# Minibinder variants against a DUF4298 domain-containing protein

The target is a DUF4298 domain-containing protein from Prevotellaceae.

Target sequence: MCSHLQKKLFEEDGRFHSLWMEQRFNSALAAIKEGTTDSLKAIKEDIAELSKYYSSELWKLDFAADEAGHLPPALKRGVLSEDGIWNLLADYHETQKKNK

Starting binder: LEEFERAISSFSSTDQSALIYFIERAVERVRAAAGESEAARRAAAEEALSLLRNVLERLLKKQPERAQQAFDMAARILERIVNQ

Here is the predicted structure of the unmutated complex.
């Protein structure tokens, strides 16, 4: 897949902002599964960016585009599931509590 | 934050945990504005509440009274911090 073309499409269309966020989402899921103090510290900024995205109008636009079938079907889109980021944030909070 | 936790105690365990994440970030945002002008501290609180309202919209469809009560409690907490 040509990374140069993908950048151009994402910058011009906005429909693919979710690709950038999907990478952060999956990194955070792996770190929470590991569940150590160090792994949770490493994803603090990813969690912050994901929560900002979920709180934004952009997430709503990307969610609607996904429901309309406008996103490539081969992409993993856990970040655009209705509750994906919400459940991730809940798991992050609970895992931090256990490590105290 | 005990008041907020009590206000959301009727939500599911998952919803409570996610909401606590968001209220903690809102409090941090307003506290990070400590030492600035009152206008700047109030702007930080209003921005934090706007983000909370956006995420509460999904809960407002299911449990509108409880979601409104949670939002109102968050607003009271942030206002107290602004006035400290």
């Amino acid at each position: 897949m040509c990374s140069h073309l993908q950048k151009k499409l994402f910058e011009e269309d906005g429909r693919f902002h979710s690709l950038w966020m999907e990478q952060r989402f999956n990194s955070a899921l792996a770190a929470i599964k590991e569940g150590t103090t160090d792994s949770l510290k490493a994803i603090k900024e990813d969690i912050a960016e994901l929560s900002k995205y979920y709180s934004s109008e952009l997430w709503k636009l990307d969610f609607a585009a996904d429901e309309a079938g406008h996103l490539p079907p081969a992409l993993k889109r856990g970040v655009l599931s209705e509750d994906g980021i919400w459940n991730l944030l809940a798991d992050y909070h609970e895992t931090q509590k256990k490590n105290k | 934050l005990e008041e907020f936790e009590r206000a959301i105690s009727s939500f599911s365990s998952t919803d409570q945990s996610a909401l606590i994440y968001f209220i903690e970030r809102a409090v941090e945002r307003v506290r990070a504005a400590a030492g600035e002008s009152e206008a700047a501290r109030r702007a930080a609180a209003e921005e934090a509440l706007s983000l909370l309202r956006n995420v509460l919209e999904r809960l407002l469809k299911k449990q509108p009274e409880r979601a409104q009560q949670a939002f109102d409690m968050a607003a009271r907490i942030l206002e107290r911090i602004v006035n400290q």

All structures and effects on binding described here are computed predictions, not measurements.

## Step 1: E57->D

Binder E57, on helix 3, forms a salt bridge with target K60. Against the starting design, which is the first reference, E57->D likely ties on predicted binding. D57 keeps the bridge, so the shorter acid appears to reach well enough. The reference keeps E57.

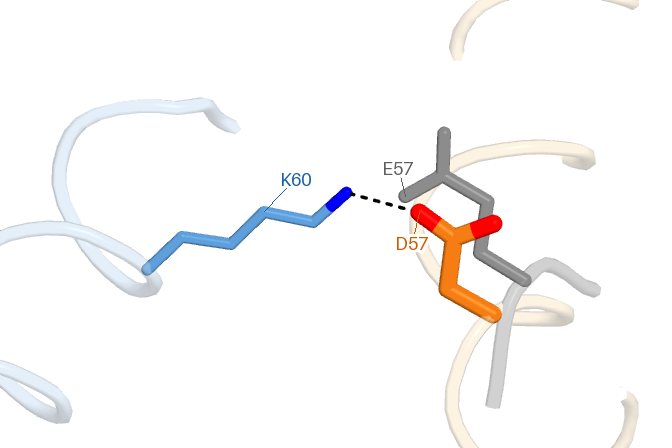
E57->D beside target K60, with the old side chain gray, the new one orange and target residues blue. Only one of the repeated predictions is pictured each time, with dashes for its possible hydrogen bonds; only those that persist from model to model count as bonds in the text.

## Step 2: I23->F/R25->Q

Binder I23 and R25, on helix 2, have no stable target contacts. Introducing I23->F/R25->Q is predicted to leave binding intact. Neither new residue engages the target, which probably explains the tie, although binder R58 trades target D83 and W86 for W59. Neither change is kept.

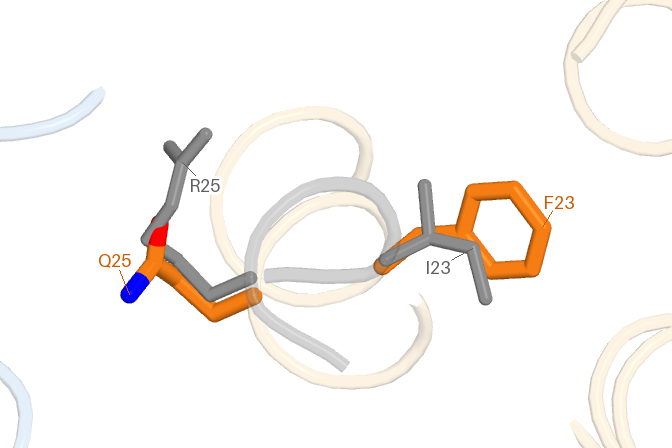
I23->F/R25->Q, with no target residue near enough to draw.

## Step 3: I20->L

Binder I20 rests against target H93. Judged against the reference, I20->L confers improved predicted binding and is carried forward. L20 still meets H93, and moving the branch away from the backbone may suit the helix better. Contacts also shift along helix 3, where binder L59 gains target Y54 and binder E57 and R58 lose their salt bridges, so the cause may not be local.

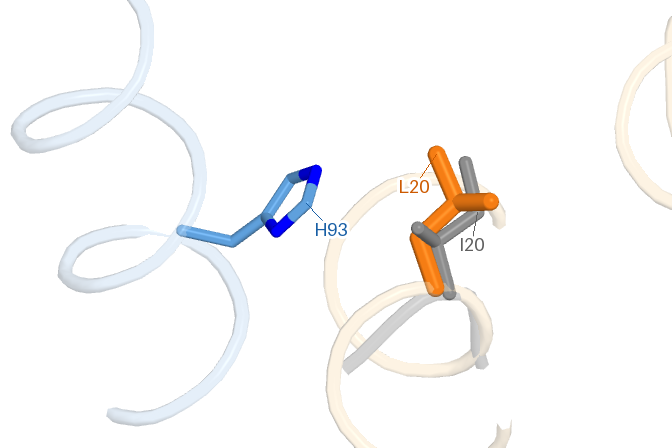
I20->L beside target H93.

## Step 4: V55->R

Binder V55 sits against target Y54, S55 and W86. After V55->R, the binder is expected to lose affinity relative to the reference. R55 hydrogen-bonds to target S55 but leaves both aromatic residues, and binder L51 loses S55. A long, charged side chain seems a poor substitute for compact nonpolar packing, and V55 stays.

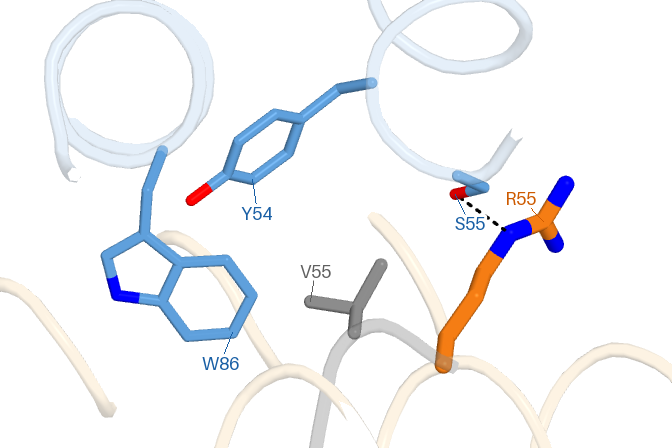
V55->R with target Y54, S55 and W86.

## Step 5: L20->F

Binder L20 contacts target H93. The L20->F variant's modelled affinity probably stays level with the reference. F20 lies against the same histidine and finds no further partner, so the ring apparently adds little. L20 stays.

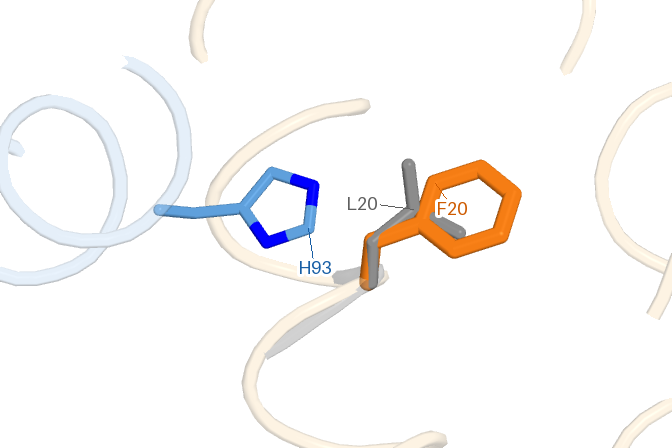
L20->F beside target H93.

## Step 6: Y21->Q/V55->F

Binder Y21 covers target I47, S51, L89 and Y92, while binder V55 meets target Y54, S55 and W86. Against the reference, Y21->Q/V55->F likely loses heavily on predicted binding and is dropped. The binder cannot be placed reliably, so its new contacts are unknown. Glutamine may cover the largely nonpolar patch poorly, or phenylalanine may crowd the valine's site.

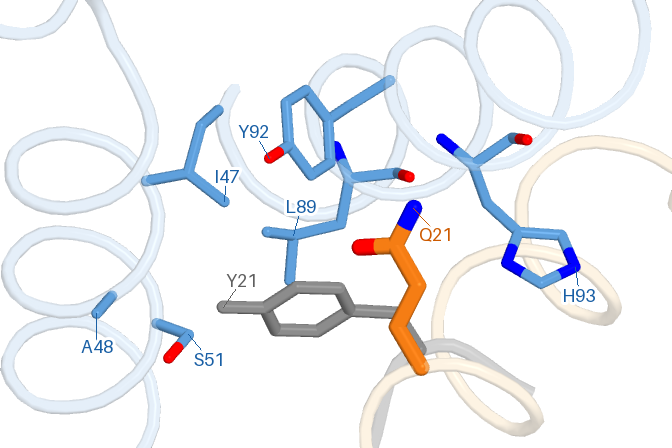
Y21->Q overlaid on the reference pose, near target I47, S51, L89 and Y92.

## Step 7: S17->E/L59->F

Binder S17 touches target A90 and hydrogen-bonds to E94; binder L59 lies against target Y54 and W86. Introducing S17->E/L59->F is predicted to lower binding sharply, and neither change is kept. No dependable bound structure emerges. Repulsion between the new glutamate and target E94 is plausible, but so is crowding by the phenylalanine.

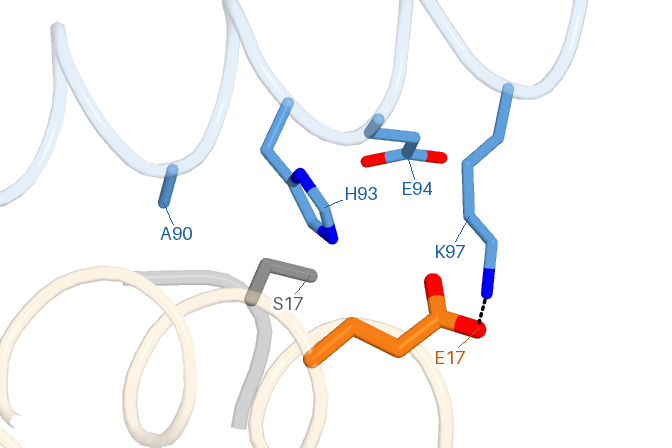
S17->E with target A90, H93, E94 and K97.

## Step 8: Y21->R/E24->K

Binder Y21 occupies the patch around target I47 and L89, and binder E24 only grazes target H93. Judged against the reference, Y21->R/E24->K confers greatly diminished predicted binding and is discarded. The binder's position becomes uncertain. Placing a charge on a mostly nonpolar surface may be costly, though the lysine's share cannot be separated.

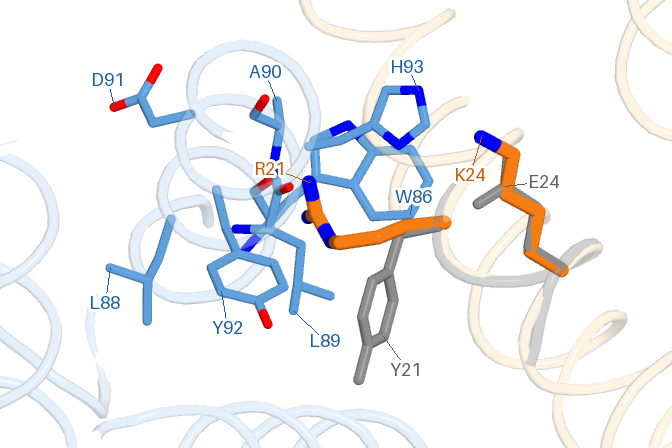
Y21->R/E24->K overlaid on the reference pose, near target L89, Y92 and H93.

## Step 9: A18->V/L19->W

Binder A18 and L19 both contact target W86, and A18 also meets target A90. After A18->V/L19->W, the binder shows a large predicted loss in affinity, so the reference stands. Both new residues still touch W86, and V18 adds target L89, but binder S17 loses target A90 and E94. Despite some new contacts elsewhere, the added bulk may keep helix 2 from seating closely.

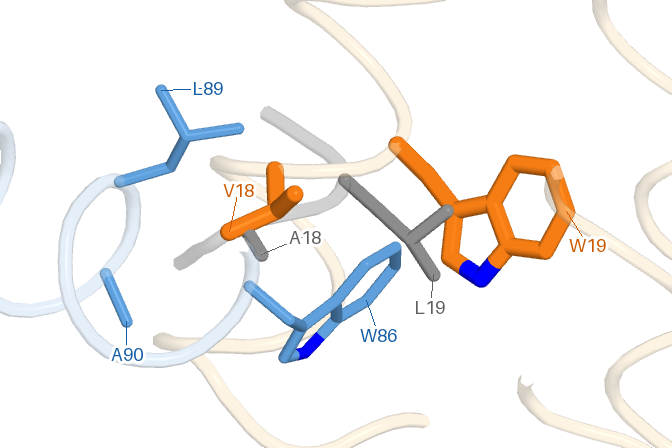
A18->V/L19->W with target W86, L89 and A90.

## Step 10: Y21->G/L59->R

Binder Y21 contacts target I47, S51, L89 and Y92; binder L59 contacts target Y54 and W86. The Y21->G/L59->R variant's modelled affinity probably rises above the reference, which it replaces.

R59 keeps the leucine's partners and adds a salt bridge to target D83, plus hydrogen bonds to Y54 and the E82 backbone. G21 merely brushes target H93, and binder F22 loses target W86 and L89. However, binder R25 now reaches target I47 and S51, and binder E28 pairs with target K44. The R59 network plausibly outweighs the lost ring, though neither change is made alone.

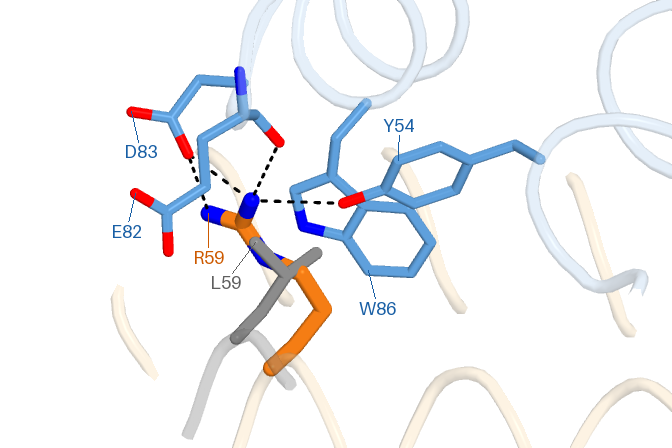
L59->R with target Y54, E82, D83 and W86.

## Step 11: E24->N/E28->D

Binder E24 skims target H93, and binder E28 pairs with target K44. Against the reference, E24->N/E28->D likely ties on predicted binding and is not adopted. N24 remains marginal, while the shorter D28 loses the salt bridge, suggesting that this pairing contributes little.

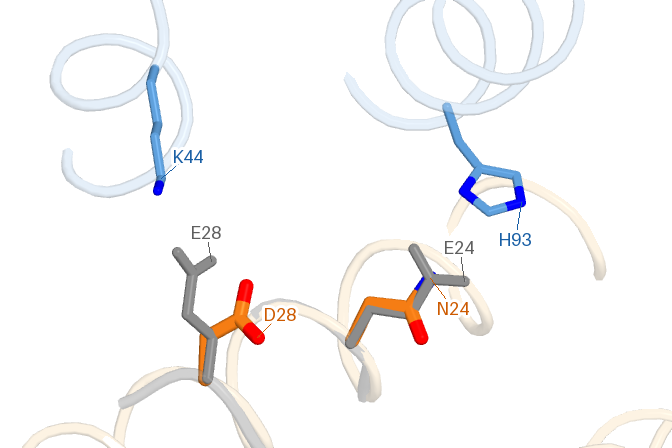
E24->N/E28->D with target K44 and H93.

## Step 12: S37->A/R59->L

Binder S37 is a loop residue with no lasting target contact; binder R59 engages target Y54, E82, D83 and W86. Introducing S37->A/R59->L is expected to lower binding severely, and both changes are dropped. No reliable complex is modelled. Leucine, which cannot make the arginine's polar contacts, is the likelier cause. It serves in earlier designs, but those have Y21 for support.

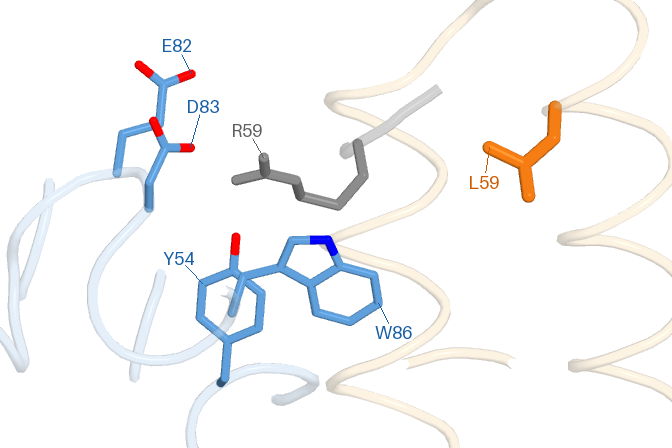
R59->L overlaid on the reference pose, near target Y54, E82, D83 and W86.

## Step 13: R29->N/R58->Y

Binder R29 has no regular target partner; binder R58 hydrogen-bonds to the target Y54 backbone and lies along W59 and K60. Judged against the reference, R29->N/R58->Y confers much weaker predicted binding and is set aside. The placement is too uncertain to show why. A rigid ring may fit poorly at position 58, or asparagine may destabilize helix 2.

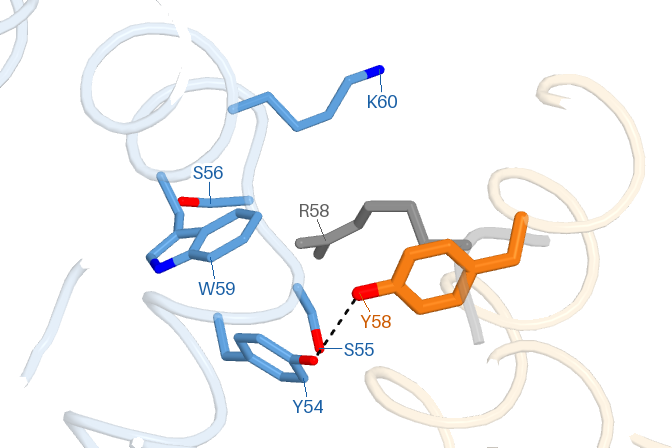
R58->Y with target Y54, W59 and K60.

## Step 14: G21->Y/F22->M

Binder G21 hardly reaches target H93, and binder F22 only grazes target S51 and S55. After G21->Y/F22->M, the binder shows a predicted gain in affinity and becomes the reference.

Y21 covers target I47, L89, Y92 and H93 and hydrogen-bonds to the A48 backbone, while M22 settles against target W86. Binder E24 gains a hydrogen bond to H93, and binder R25 leaves I47 and S51. Refilling the nonpolar patch while retaining R59 probably helps, and flexible methionine may accommodate the ring, but their shares are unresolved.

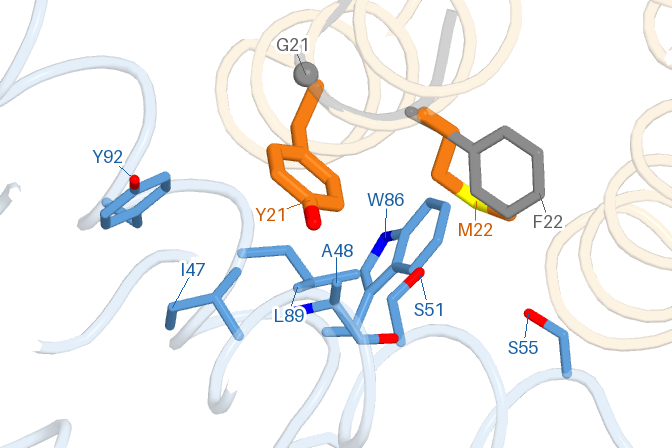
G21->Y/F22->M with target I47, A48, W86, L89 and Y92.

## Step 15: T14->W/R25->Y

Binder T14 touches target N87; binder R25 forms a salt bridge with target E45, close to the like-charged K44. The T14->W/R25->Y variant's computed affinity probably sinks below the reference, which stands. W14 hydrogen-bonds to N87 and spreads over target A90 and D91, while Y25 exchanges the bridge for contact with target A48. Either the lost charge pair or the tryptophan's bulk could be responsible.

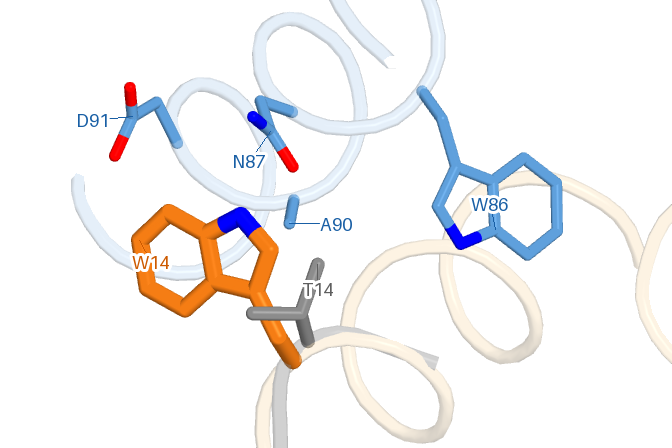
T14->W with target W86, N87, A90 and D91.

## Step 16: R58->L

Binder R58 rests on target Y54 and W59 and hydrogen-bonds to the Y54 backbone. Against the reference, R58->L likely ties on predicted binding. L58 keeps the packing without the hydrogen bond, and binder N54 gains packing against target S55. Aliphatic contact seems to matter more here than charge. R58 stays.

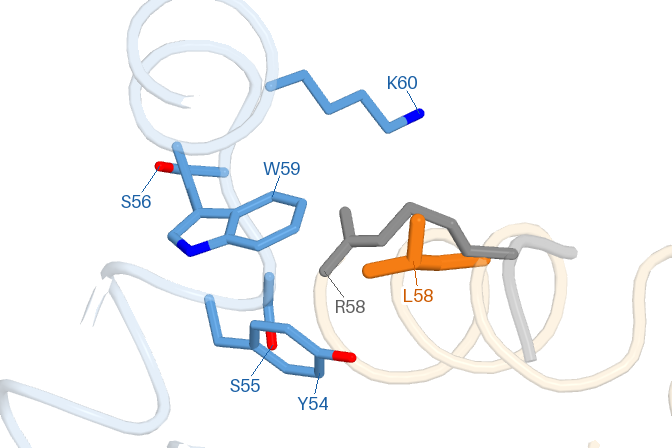
R58->L with target Y54, S55 and W59.

## Step 17: T14->W/R58->L

Binder T14 meets target N87, and binder R58 meets target Y54 and W59. Introducing T14->W/R58->L is predicted to lower binding, so neither is kept. The new residues repeat their contacts from steps 15 and 16. Since R58->L alone is neutral, W14 is the likely liability despite its wider contact, perhaps because it shields target N87 and D91 from water.

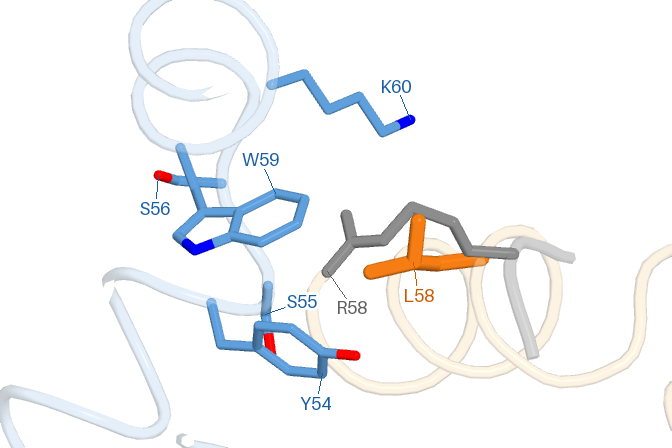
R58->L near target Y54, W59 and K60.

## Step 18: S17->E/R59->I

Binder S17 contacts target A90 and E94; binder R59 engages target Y54, E82, D83 and W86. Judged against the reference, S17->E/R59->I confers far weaker predicted binding and is dropped. No trustworthy bound arrangement results. Glutamate may repel E94, and isoleucine cannot replace the arginine's polar network, so either could account for the loss.

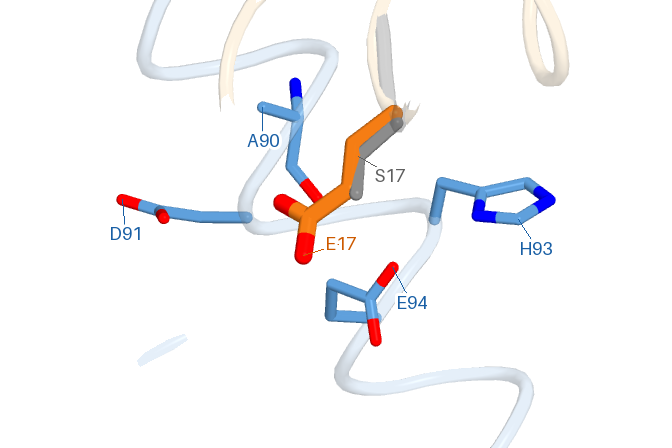
S17->E overlaid on the reference pose, near target A90, D91, H93 and E94.

## Final design and what the predictions favor

The best design is the step 14 variant, predicted to bind far better than the start. Its net changes are I20->L/F22->M/L59->R.

Final binder: LEEFERAISSFSSTDQSALLYMIERAVERVRAAAGESEAARRAAAEEALSLLRNVLERRLKKQPERAQQAFDMAARILERIVNQ

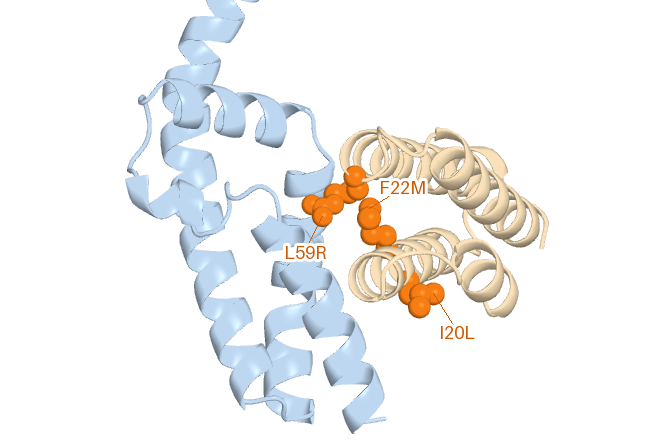
The final complex, with the target pale blue, the binder pale orange and side chains that differ from the start as orange spheres.

The predictions favor a binder whose helices 2 and 3 surround target W86, using small or aliphatic side chains at A18, L19, M22 and V55 and a hydrogen bond from D15. They favor arginine at binder position 59, linking target Y54, E82 and D83, together with tyrosine at 21 on the patch formed by target I47, L89 and Y92. Leucine or phenylalanine at binder position 20 suits target H93, and serine at 17 suits target E94. Binder position 58 accepts arginine or leucine, and the salt bridges from 28 and 57 appear dispensable.

On the binder, the predictions disfavor arginine at 55 and tryptophan at 14. Paired changes also argue, less directly, against extra bulk at 18 and 19, glutamate at 17, glutamine or arginine at 21, tyrosine at 58, and nonpolar replacements for R59.